Designing an antibody Fv against a DUF4440 domain-containing protein from Bacilli

Target sequence, whose residues carry no prefix below: MIDYEILHLKNEYRVNGDYIKVLHPDFREIGASGRMTTMSDYHGLKLPPSDLEVLDYKVTELSEGCRLSTYTLVDKMDGRKTNRSSIWVTYDNDWKMIFHQGTVVN

Starting Fv, with heavy (H:) and light (L:) chains each numbered sequentially: VH: QVQLQQSGPELVRPGVSVKISCKGSGYLTRPFIMHWVKQSHAKSLEWIGVFDTYDDKINYNQKFKGRATMTVDKSSSTAYMELARLTSEDSAIYYCARVLELDLFDYYSMYWGQGTSVTVSS VL: DIVLTQSPASLAVSLGQRATISCRASESLIKSNQHYLNWFQQKPGQPPKLLISAARKRQSGVPARFIGSGSGTDFSLNIHPVEEDDTAMYFCQQYLKEPVTFGGGTKLEIK

Predicted complex (target, then binder):
């Protein structure tokens, strides 16, 4: 799962918009602000480059074709930490992220 | 491809009100956060307030409280700002600006309308 | 209210040189390791355009020659090398506390 998780963190995929390919059509996210966003909020967006580090990556298989990942994400530009969870499901013979949630660590 | 289209220029007499619209296009069917900003002849920027459609909270700059009224039509993704009891000091360009914050990718952006010129003739 | 003081008010820079724009806040703009300062560019006849959020995070499509820096109360925008297209007004903005406030602006001209 980590190879799938880090695809959206790679600057090549962020800048060209290919990060969206890891998302399931029914994708939802609850951000650190508490706001819910969906796949349509990302349509057509190309992201700026970032300097992010993944720590303590763990995967739990919830059922066949369904996995939970948890990790800490560090933004190396300012040291901001978030704890993150993602739900990955099989879709079209591939893994897609269907849910994501982030929480700020102080 | 977020675009904000504001209503056209206004030329009005002192003492009247104007109501400026700001309509989203593209994929703006979701809750949004809309700011309103005044830009005077000196190019200075002044915040009027914010309407957060996630929780329907409205916060006004104290300088505009009681004169500015912000409303939103969620079904058409259109925000409105009405400014009452206009004087020549209200002659300015008025902008709407939408904040977009997406947590998965640590993304923050602000999209501005083209501006609405308001001229209050003496 | 948080007061933002920009300097200089006007700046003329030769093509290819460095432009430095300063923004000082009347109180710290840091909360939870995040800097609540934005930089905007405004070309004549256009709305402001967000260049940099969180003091140093460039927006999508903004060239690498635009660099935001600083912490606490003291922030700067550096443009190097300066290009002809950079002729504009530049504003800092804080969004830590309401009312949201802006710096007075800096006019950048290319000699």
């Amino acid at each position: 799962m980590i190879d799938y998780e880090i695809l959206h963190l790679k600057n090549e995929y962020r800048v060209n918009g290919d990060y969206i390919k890891v998302l399931h059509p029914d994708f939802r996210e609850i951000g650190a602000s508490g706001r819910m966003t969906t796949m349509s909020d990302y349509h057509g967006l190309k992201l700026p480059p970032s300097d992010l580090e993944v720590l303590d990556y763990k995967v739990t298989e919830l059922s066949e074709g369904c996995r939970l990942s948890t990790y800490t994400l560090v933004d190396k530009m300012d040291g901001r930490k978030t704890n993150r969870s993602s739900i990955w499901v099989t879709y079209d013979n591939d893994w897609k992220m269907i849910f994501h949630q982030g929480t700020v660590v102080n | 491809q977020v675009q904000l289209q504001q209503s056209g220029p206004e030329l009005v007499r002192p003492g009247v009100s104007v109501k400026i619209s700001c309509k989203g296009s593209g994929y703006l069917t979701r809750p949004f956060i809309m700011h309103w900003v005044k830009q005077s002849h000196a190019k200075s920027l002044e915040w009027i307030g914010v309407f957060d459609t996630y929780d329907d909270k409205i916060n006004y700059n104290q300088k505009f409280k009681g004169r500015a009224t912000m409303t939103v039509d969620k079904s058409s993704s259109t925000a409105y700002m009405e400014l009452a009891r206009l004087t020549s000091e209200d002659s300015a360009i008025y902008y709407c600006a939408r904040v977009l914050e997406l947590d998965l990718f640590d993304y923050y952006s602000m999209y501005w309308g083209q501006g609405t010129s308001v001229t209050v003739s003496s | 209210d948080i007061v933002l003081t920009q300097s200089p008010a006007s700046l003329a820079v030769s093509l290819g040189q460095r432009a430095t724009i300063s923004c000082r806040a009347s109180e710290s703009l840091i909360k939870s390791n995040q800097h609540y300062l934005n930089w905007f560019q405004q070309k004549p006849g256009q709305p402001p355009k967000l260049l940099i959020s969180a003091a140093r995070k460039r927006q999508s499509g903004v060239p690498a020659r635009f660099i935001g820096s600083g912490s606490g109360t003291d922030f700067s925008l550096n443009i190097h090398p300066v290009e002809e297209d950079d002729t504009a007004m530049y504003f800092c903005q804080q969004y830590l506390k309401e009312p949201v406030t802006f710096g007075g602006g800096t006019k950048l001209e290319i000699k």

Every structure and outcome described here is a computational prediction, not a measurement.

1. What does H:Tyr107His do in CDR-H3, where the tyrosine rests against the target's Leu45, Leu47 and Pro48? The variant ranks worse than the starting design, which remains the incumbent, the best design so far. It has no reliable predicted pose. A smaller, more polar ring probably covers this nonpolar loop less well.

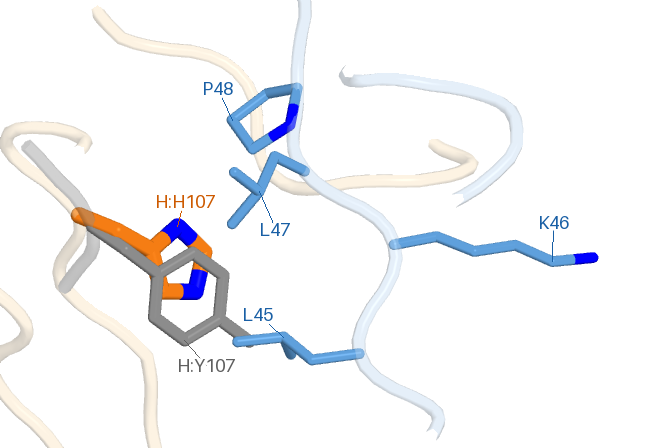
H:Tyr107His beside target residues Leu45 to Pro48, with the old side chain gray, the new one orange and the target blue. Only one of the repeated predictions is pictured each time, with dashes for its possible hydrogen bonds; the discussion ignores those that don't recur across predictions.

2. How does L:Ser32Phe fare, replacing a CDR-L1 serine that hydrogen-bonds to Asn106 at the target's C-terminus? It ranks about level with the incumbent and is set aside. The phenylalanine lies against Val104 and Asn106, so new packing may simply offset the lost bond.

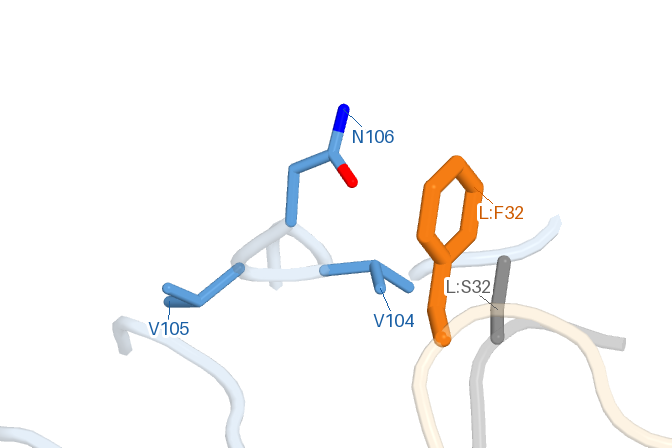
L:Ser32Phe with target Val104, Val105 and Asn106.

3. What comes of H:Asp103Gln + H:Leu104Ala + L:Ser32Arg? The aspartate forms a salt bridge with Arg84, touches Gly31 and Ala32, and sits near the like-charged Glu29. The leucine contacts His8, Phe27, Met97 and His100, and the serine bonds to Asn106. The ranking hardly moves, and the incumbent stays. H:Gln103 loses both the bridge and the repulsion and bonds to the backbone of Gly102. H:Ala104 packs only against His100, while L:Arg32 grazes the C-terminus. Both heavy-chain positions keep backbone bonds to Glu29, and H:Asp106 gains a bridge to Arg84, which may help balance the losses.

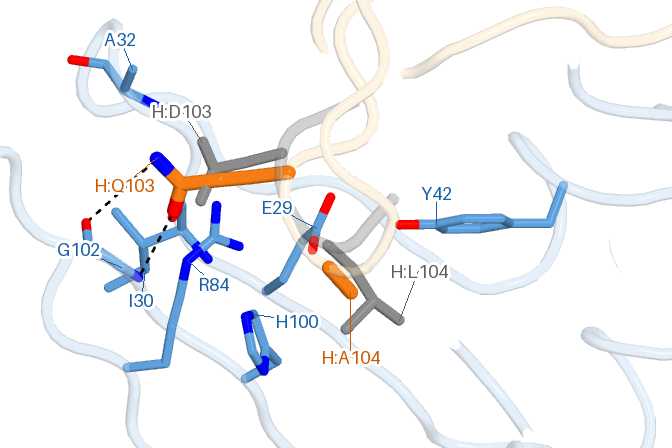
H:Asp103Gln + H:Leu104Ala amid target residues including Glu29, Arg84, His100 and Gly102.

4. What happens with H:Leu102Gly, which removes a CDR-H3 side chain nestled against Thr37, Asp41 and Tyr42? This variant scores below the incumbent, and no dependable pose emerges. Glycine offers no side-chain packing and adds flexibility, either of which could unsettle the loop.

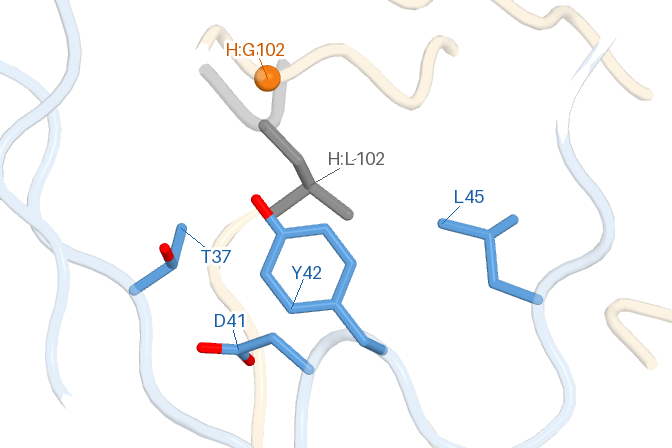
H:Leu102Gly with target Thr37, Asp41, Tyr42 and Leu45.

5. Where does H:Tyr27Val + H:Asp52Thr + H:Leu102Gln land? The CDR-H1 tyrosine touches and hydrogen-bonds to His43, the CDR-H2 aspartate pairs with Arg35, and the leucine meets Thr37, Asp41 and Tyr42. It lands far below the incumbent, with its placement on the target uncertain. Losing a ring, a salt bridge and a nonpolar contact could each matter, and their shares cannot be separated.

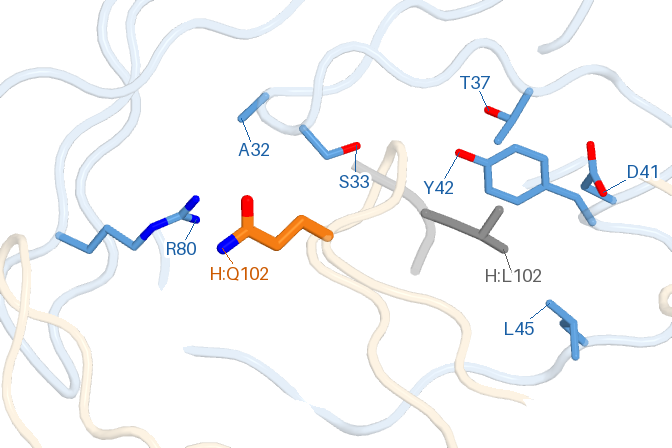
H:Leu102Gln overlaid on the earlier design's pose, near target Thr37, Asp41, Tyr42 and Leu45.

6. What is the effect of H:Leu102Ile + H:Asp103Asn + L:Arg58Ser? The leucine has the same three neighbors, the aspartate bridges to Arg84 beside Glu29, and the CDR-L2 arginine only brushes Pro48. The variant scores about even with the incumbent and is not kept. H:Ile102 still contacts Tyr42, H:Asn103 retains the backbone bonds to Glu29 and Arg84, and L:Ser58 stays peripheral. Preserving an aliphatic side chain and those backbone bonds may be enough here.

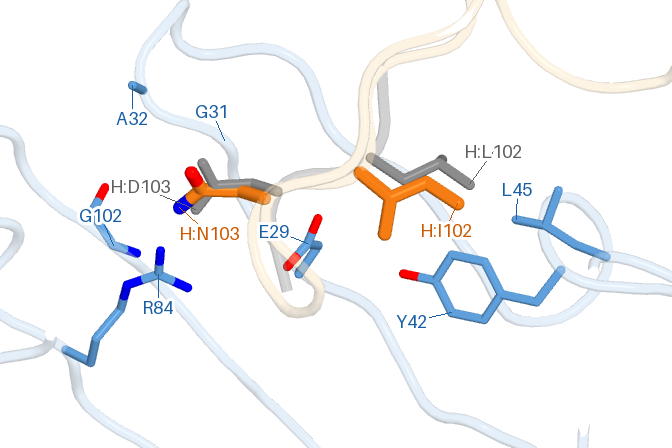
H:Leu102Ile + H:Asp103Asn with target residues including Glu29, Gly31, Tyr42 and Arg84.

7. How does H:Phe105Thr + L:Gln34Tyr + L:Arg58Pro compare? The CDR-H3 phenylalanine sits among His8, Tyr19, Tyr42 and Leu47, with its backbone bonded to Arg14. The CDR-L1 glutamine just reaches Arg80, and the arginine skims Pro48. The variant ranks better and becomes the incumbent, carrying all three replacements forward. H:Thr105 keeps those contacts except His8, L:Tyr34 packs against Arg80, and L:Pro58 remains marginal. Nearby, H:Asp103 and H:Leu104 gain hydrogen bonds, and H:Asp106 gains a bridge to Arg84 and no longer crowds Asp75. A resettled CDR-H3 or the new tyrosine contact could be responsible, but neither is tested separately.

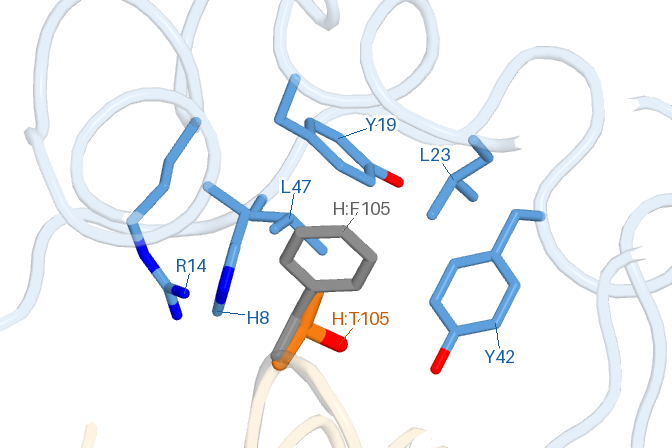
H:Phe105Thr among target His8, Arg14, Tyr19, Leu23, Tyr42 and Leu47.

8. What follows from H:Glu101Gly + H:Leu102Phe + H:Tyr107Lys, all in CDR-H3? The glutamate pairs with Arg35, the leucine lies on Thr37, Asp41 and Tyr42, and the tyrosine covers Leu45, Leu47 and Pro48. The variant ranks far worse than the incumbent and yields no trustworthy pose. A lost salt bridge, extra bulk and a charge on a nonpolar patch are all plausible causes.

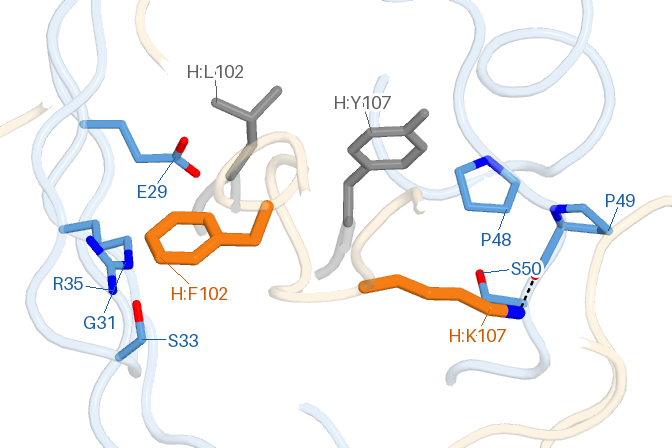
H:Leu102Phe + H:Tyr107Lys with target residues including Glu29, Arg35, Pro48 and Ser50.

9. Does L:Ser32Asn make a difference, given the serine's hydrogen bond to Asn106? The ranking is essentially unchanged, so serine stays. Asparagine bonds to the same partner, and one small polar group apparently serves as well as another.

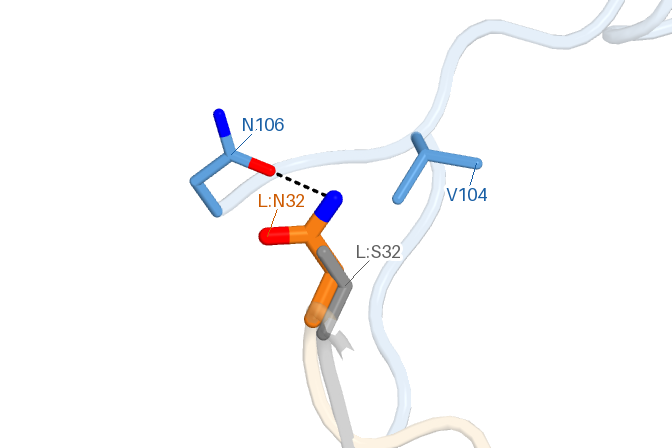
L:Ser32Asn with target Val104 and Asn106.

10. What does H:Leu102Glu do where the leucine meets Thr37, Asp41 and Tyr42? It scores far below the incumbent, and the model cannot place it with confidence. A carboxylate here would give up nonpolar packing and approach the negative Asp41, a likely double penalty.

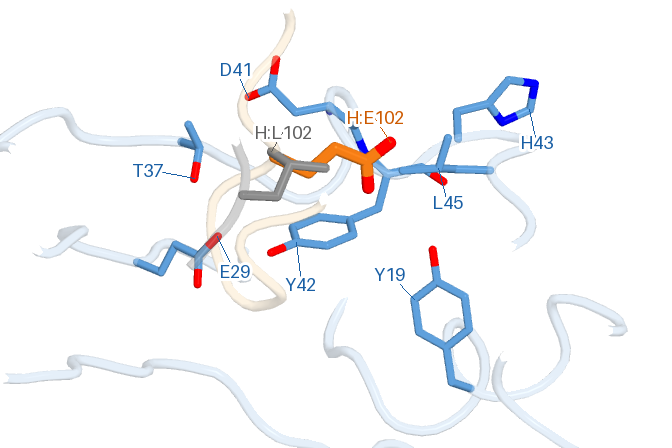
H:Leu102Glu overlaid on the earlier design's pose, near target Glu29, Thr37, Asp41 and Tyr42.

11. How does H:Leu104Ala fare alone? In the incumbent, the leucine packs against His8, Met97 and His100 while its backbone bonds to Glu29 and Tyr42. The variant ranks far worse and lacks a convincing pose. Alanine probably leaves this pocket underfilled. The same replacement is tolerated in variant 3, so its cost seems to depend on the accompanying replacements or the different parent design.

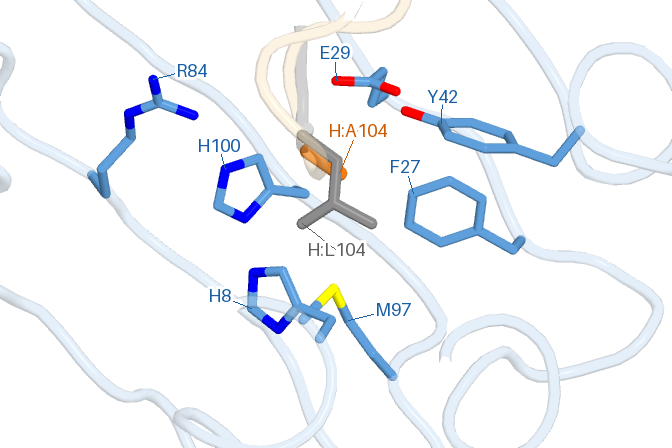
H:Leu104Ala with target residues including His8, Phe27, Met97 and His100.

12. What about H:Thr105Val, where the threonine contacts Tyr19, Tyr42 and Leu47 and bonds to Arg14 through its backbone? This variant scores above the incumbent and takes its place. Valine keeps those contacts and adds His8, although H:Asp106 loses its bridge to Arg84 and again lies near Asp75. The replacement swaps a hydroxyl for a methyl at almost constant shape, so the gain probably reflects a better match to the aromatic and aliphatic surroundings.

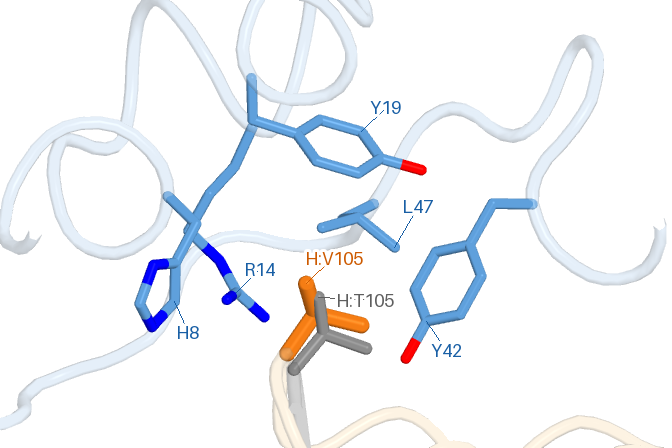
H:Thr105Val with target His8, Arg14, Tyr19, Tyr42 and Leu47.

13. How does H:Asp106Ser play out, at a CDR-H3 aspartate now lying close to the target's Asp75? It ranks better and is the new incumbent. The serine hydrogen-bonds to Asp75, while salt bridges form from H:Glu101 to Arg80 and from H:Asp103 to Arg84. Turning a repulsion between two acids into a hydrogen bond is the likely benefit, and other binder acids engage the nearby arginines.

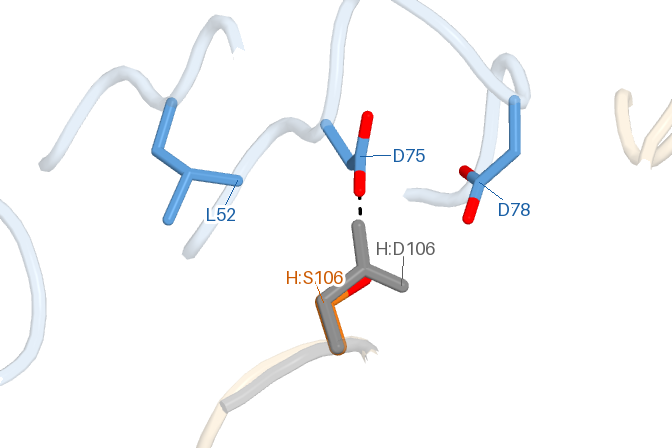
H:Asp106Ser with target Leu52, Asp75 and Asp78.

14. What results from H:Pro31Asp, at a CDR-H1 proline that only grazes Asp41? The variant scores below the incumbent and is dropped. The aspartate makes no lasting target contact. H:Arg30 loses its packing against Asp41 and H:Tyr54 leaves Met36 and Thr37, though H:Tyr27 and H:Thr29 gain contacts. Proline may hold the loop in shape, and an added acid may also be unwelcome near Asp41.

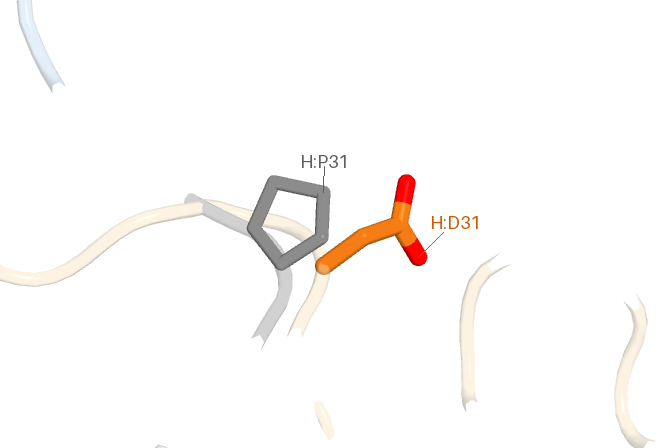
H:Pro31Asp, with no target residue close enough to be drawn.

15. Where does H:Thr29Ser + H:Arg30Thr + H:Leu100Ile rank? In CDR-H1, the threonine has no persistent contact, while the arginine bonds to the Ser40 backbone and lies against Ser40 and Asp41. The CDR-H3 leucine scarcely reaches Asp41. The variant ties, more or less, with the incumbent, which stays. H:Thr30 merely brushes Ser40, and the other two have no stable target contact. New contacts from L:Asn33 to Gly79 and L:Ser60 to Pro48 may compensate, or the arginine may contribute little.

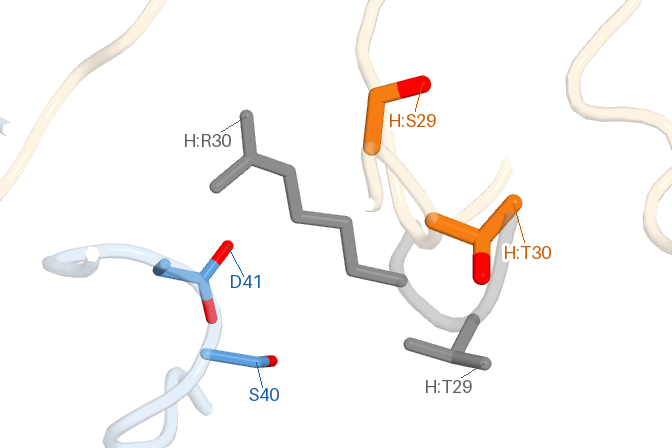
H:Thr29Ser + H:Arg30Thr with target Ser40 and Asp41.

16. How does L:Ser32Asn compare with the present incumbent, whose serine still bonds to Asn106? The two rank alike, and serine is retained. Asparagine keeps the bond and adds some packing against Asn106, which seems to count for little at the chain's end.

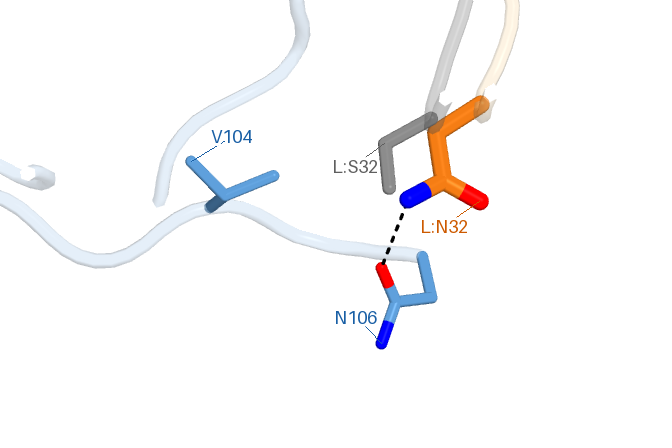
L:Ser32Asn beside target Val104 and Asn106.

17. What does L:Arg56Val do, replacing a CDR-L2 arginine in faint contact with Met77? It ranks worse, leaving the incumbent in place. Valine does pack against Met77, but the H:Glu101 bridge to Arg80, the H:Ser106 bond to Asp75 and the L:Tyr34 contact with Asp78 disappear. The local gain apparently comes with a shift that costs more elsewhere.

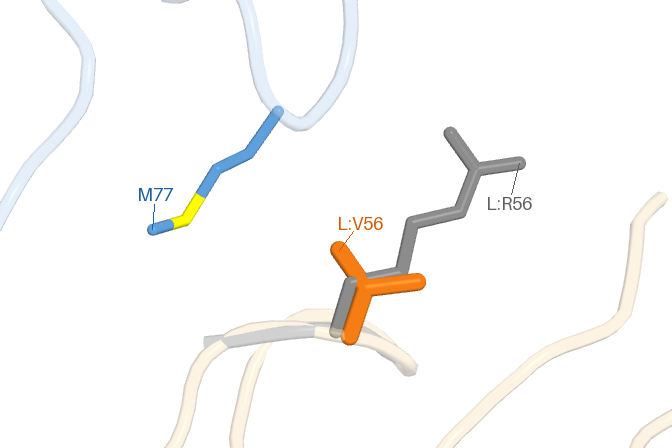
L:Arg56Val with target Met77.

The best design overall is variant 13, which ranks far better than the start and has a confidently predicted interface. It differs from the start by H:Phe105Val + H:Asp106Ser + L:Gln34Tyr + L:Arg58Pro.

Its sequence: VH: QVQLQQSGPELVRPGVSVKISCKGSGYLTRPFIMHWVKQSHAKSLEWIGVFDTYDDKINYNQKFKGRATMTVDKSSSTAYMELARLTSEDSAIYYCARVLELDLVSYYSMYWGQGTSVTVSS VL: DIVLTQSPASLAVSLGQRATISCRASESLIKSNYHYLNWFQQKPGQPPKLLISAARKPQSGVPARFIGSGSGTDFSLNIHPVEEDDTAMYFCQQYLKEPVTFGGGTKLEIK

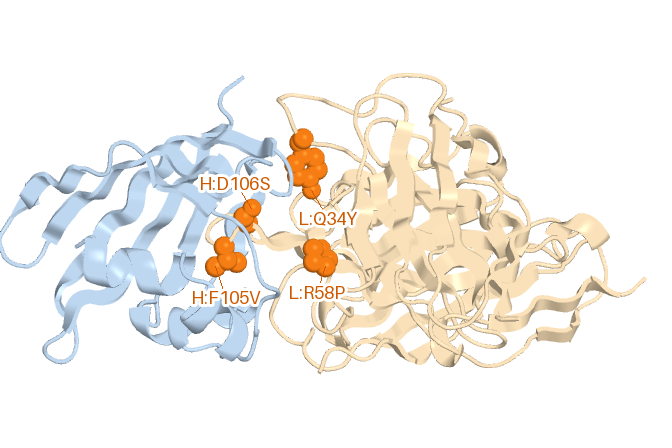
The whole final complex, with the target pale blue, the binder pale orange and side chains that differ from the start as orange spheres.

What does this target want from a binder? The predictions favor an interface carried by CDR-H3, with nonpolar side chains at four positions. H:102 suits leucine against Thr37, Asp41 and Tyr42, with isoleucine tolerated in one combination. H:104 suits leucine against His8, Met97 and His100. H:105 does better with valine than threonine among Tyr19, Tyr42 and Leu47, and H:107 does better with tyrosine than histidine over Leu45, Leu47 and Pro48. Backbone bonds from H:103 to H:105 tie this loop to Glu29, Arg84 and Arg14.

Around that core, the predictions favor a small neutral hydrogen-bond donor at H:106, facing Asp75. The best model also pairs H:Asp52 and H:Glu101 with Arg35, H:Glu101 with Arg80, and L:Lys57 with Asp75 and Asp78, and it lays L:Tyr34 against Asp78 and Arg80. None of these is tested alone. L:32 is permissive, and H:103 accepts an amide in the combinations tried.

The predictions argue against glycine or glutamate at H:102, alanine alone at H:104, and an acid at H:106 or H:31, both near target aspartates. They also favor keeping H:Pro31 and L:Arg56, which touch the target only lightly but may support their neighbors' contacts.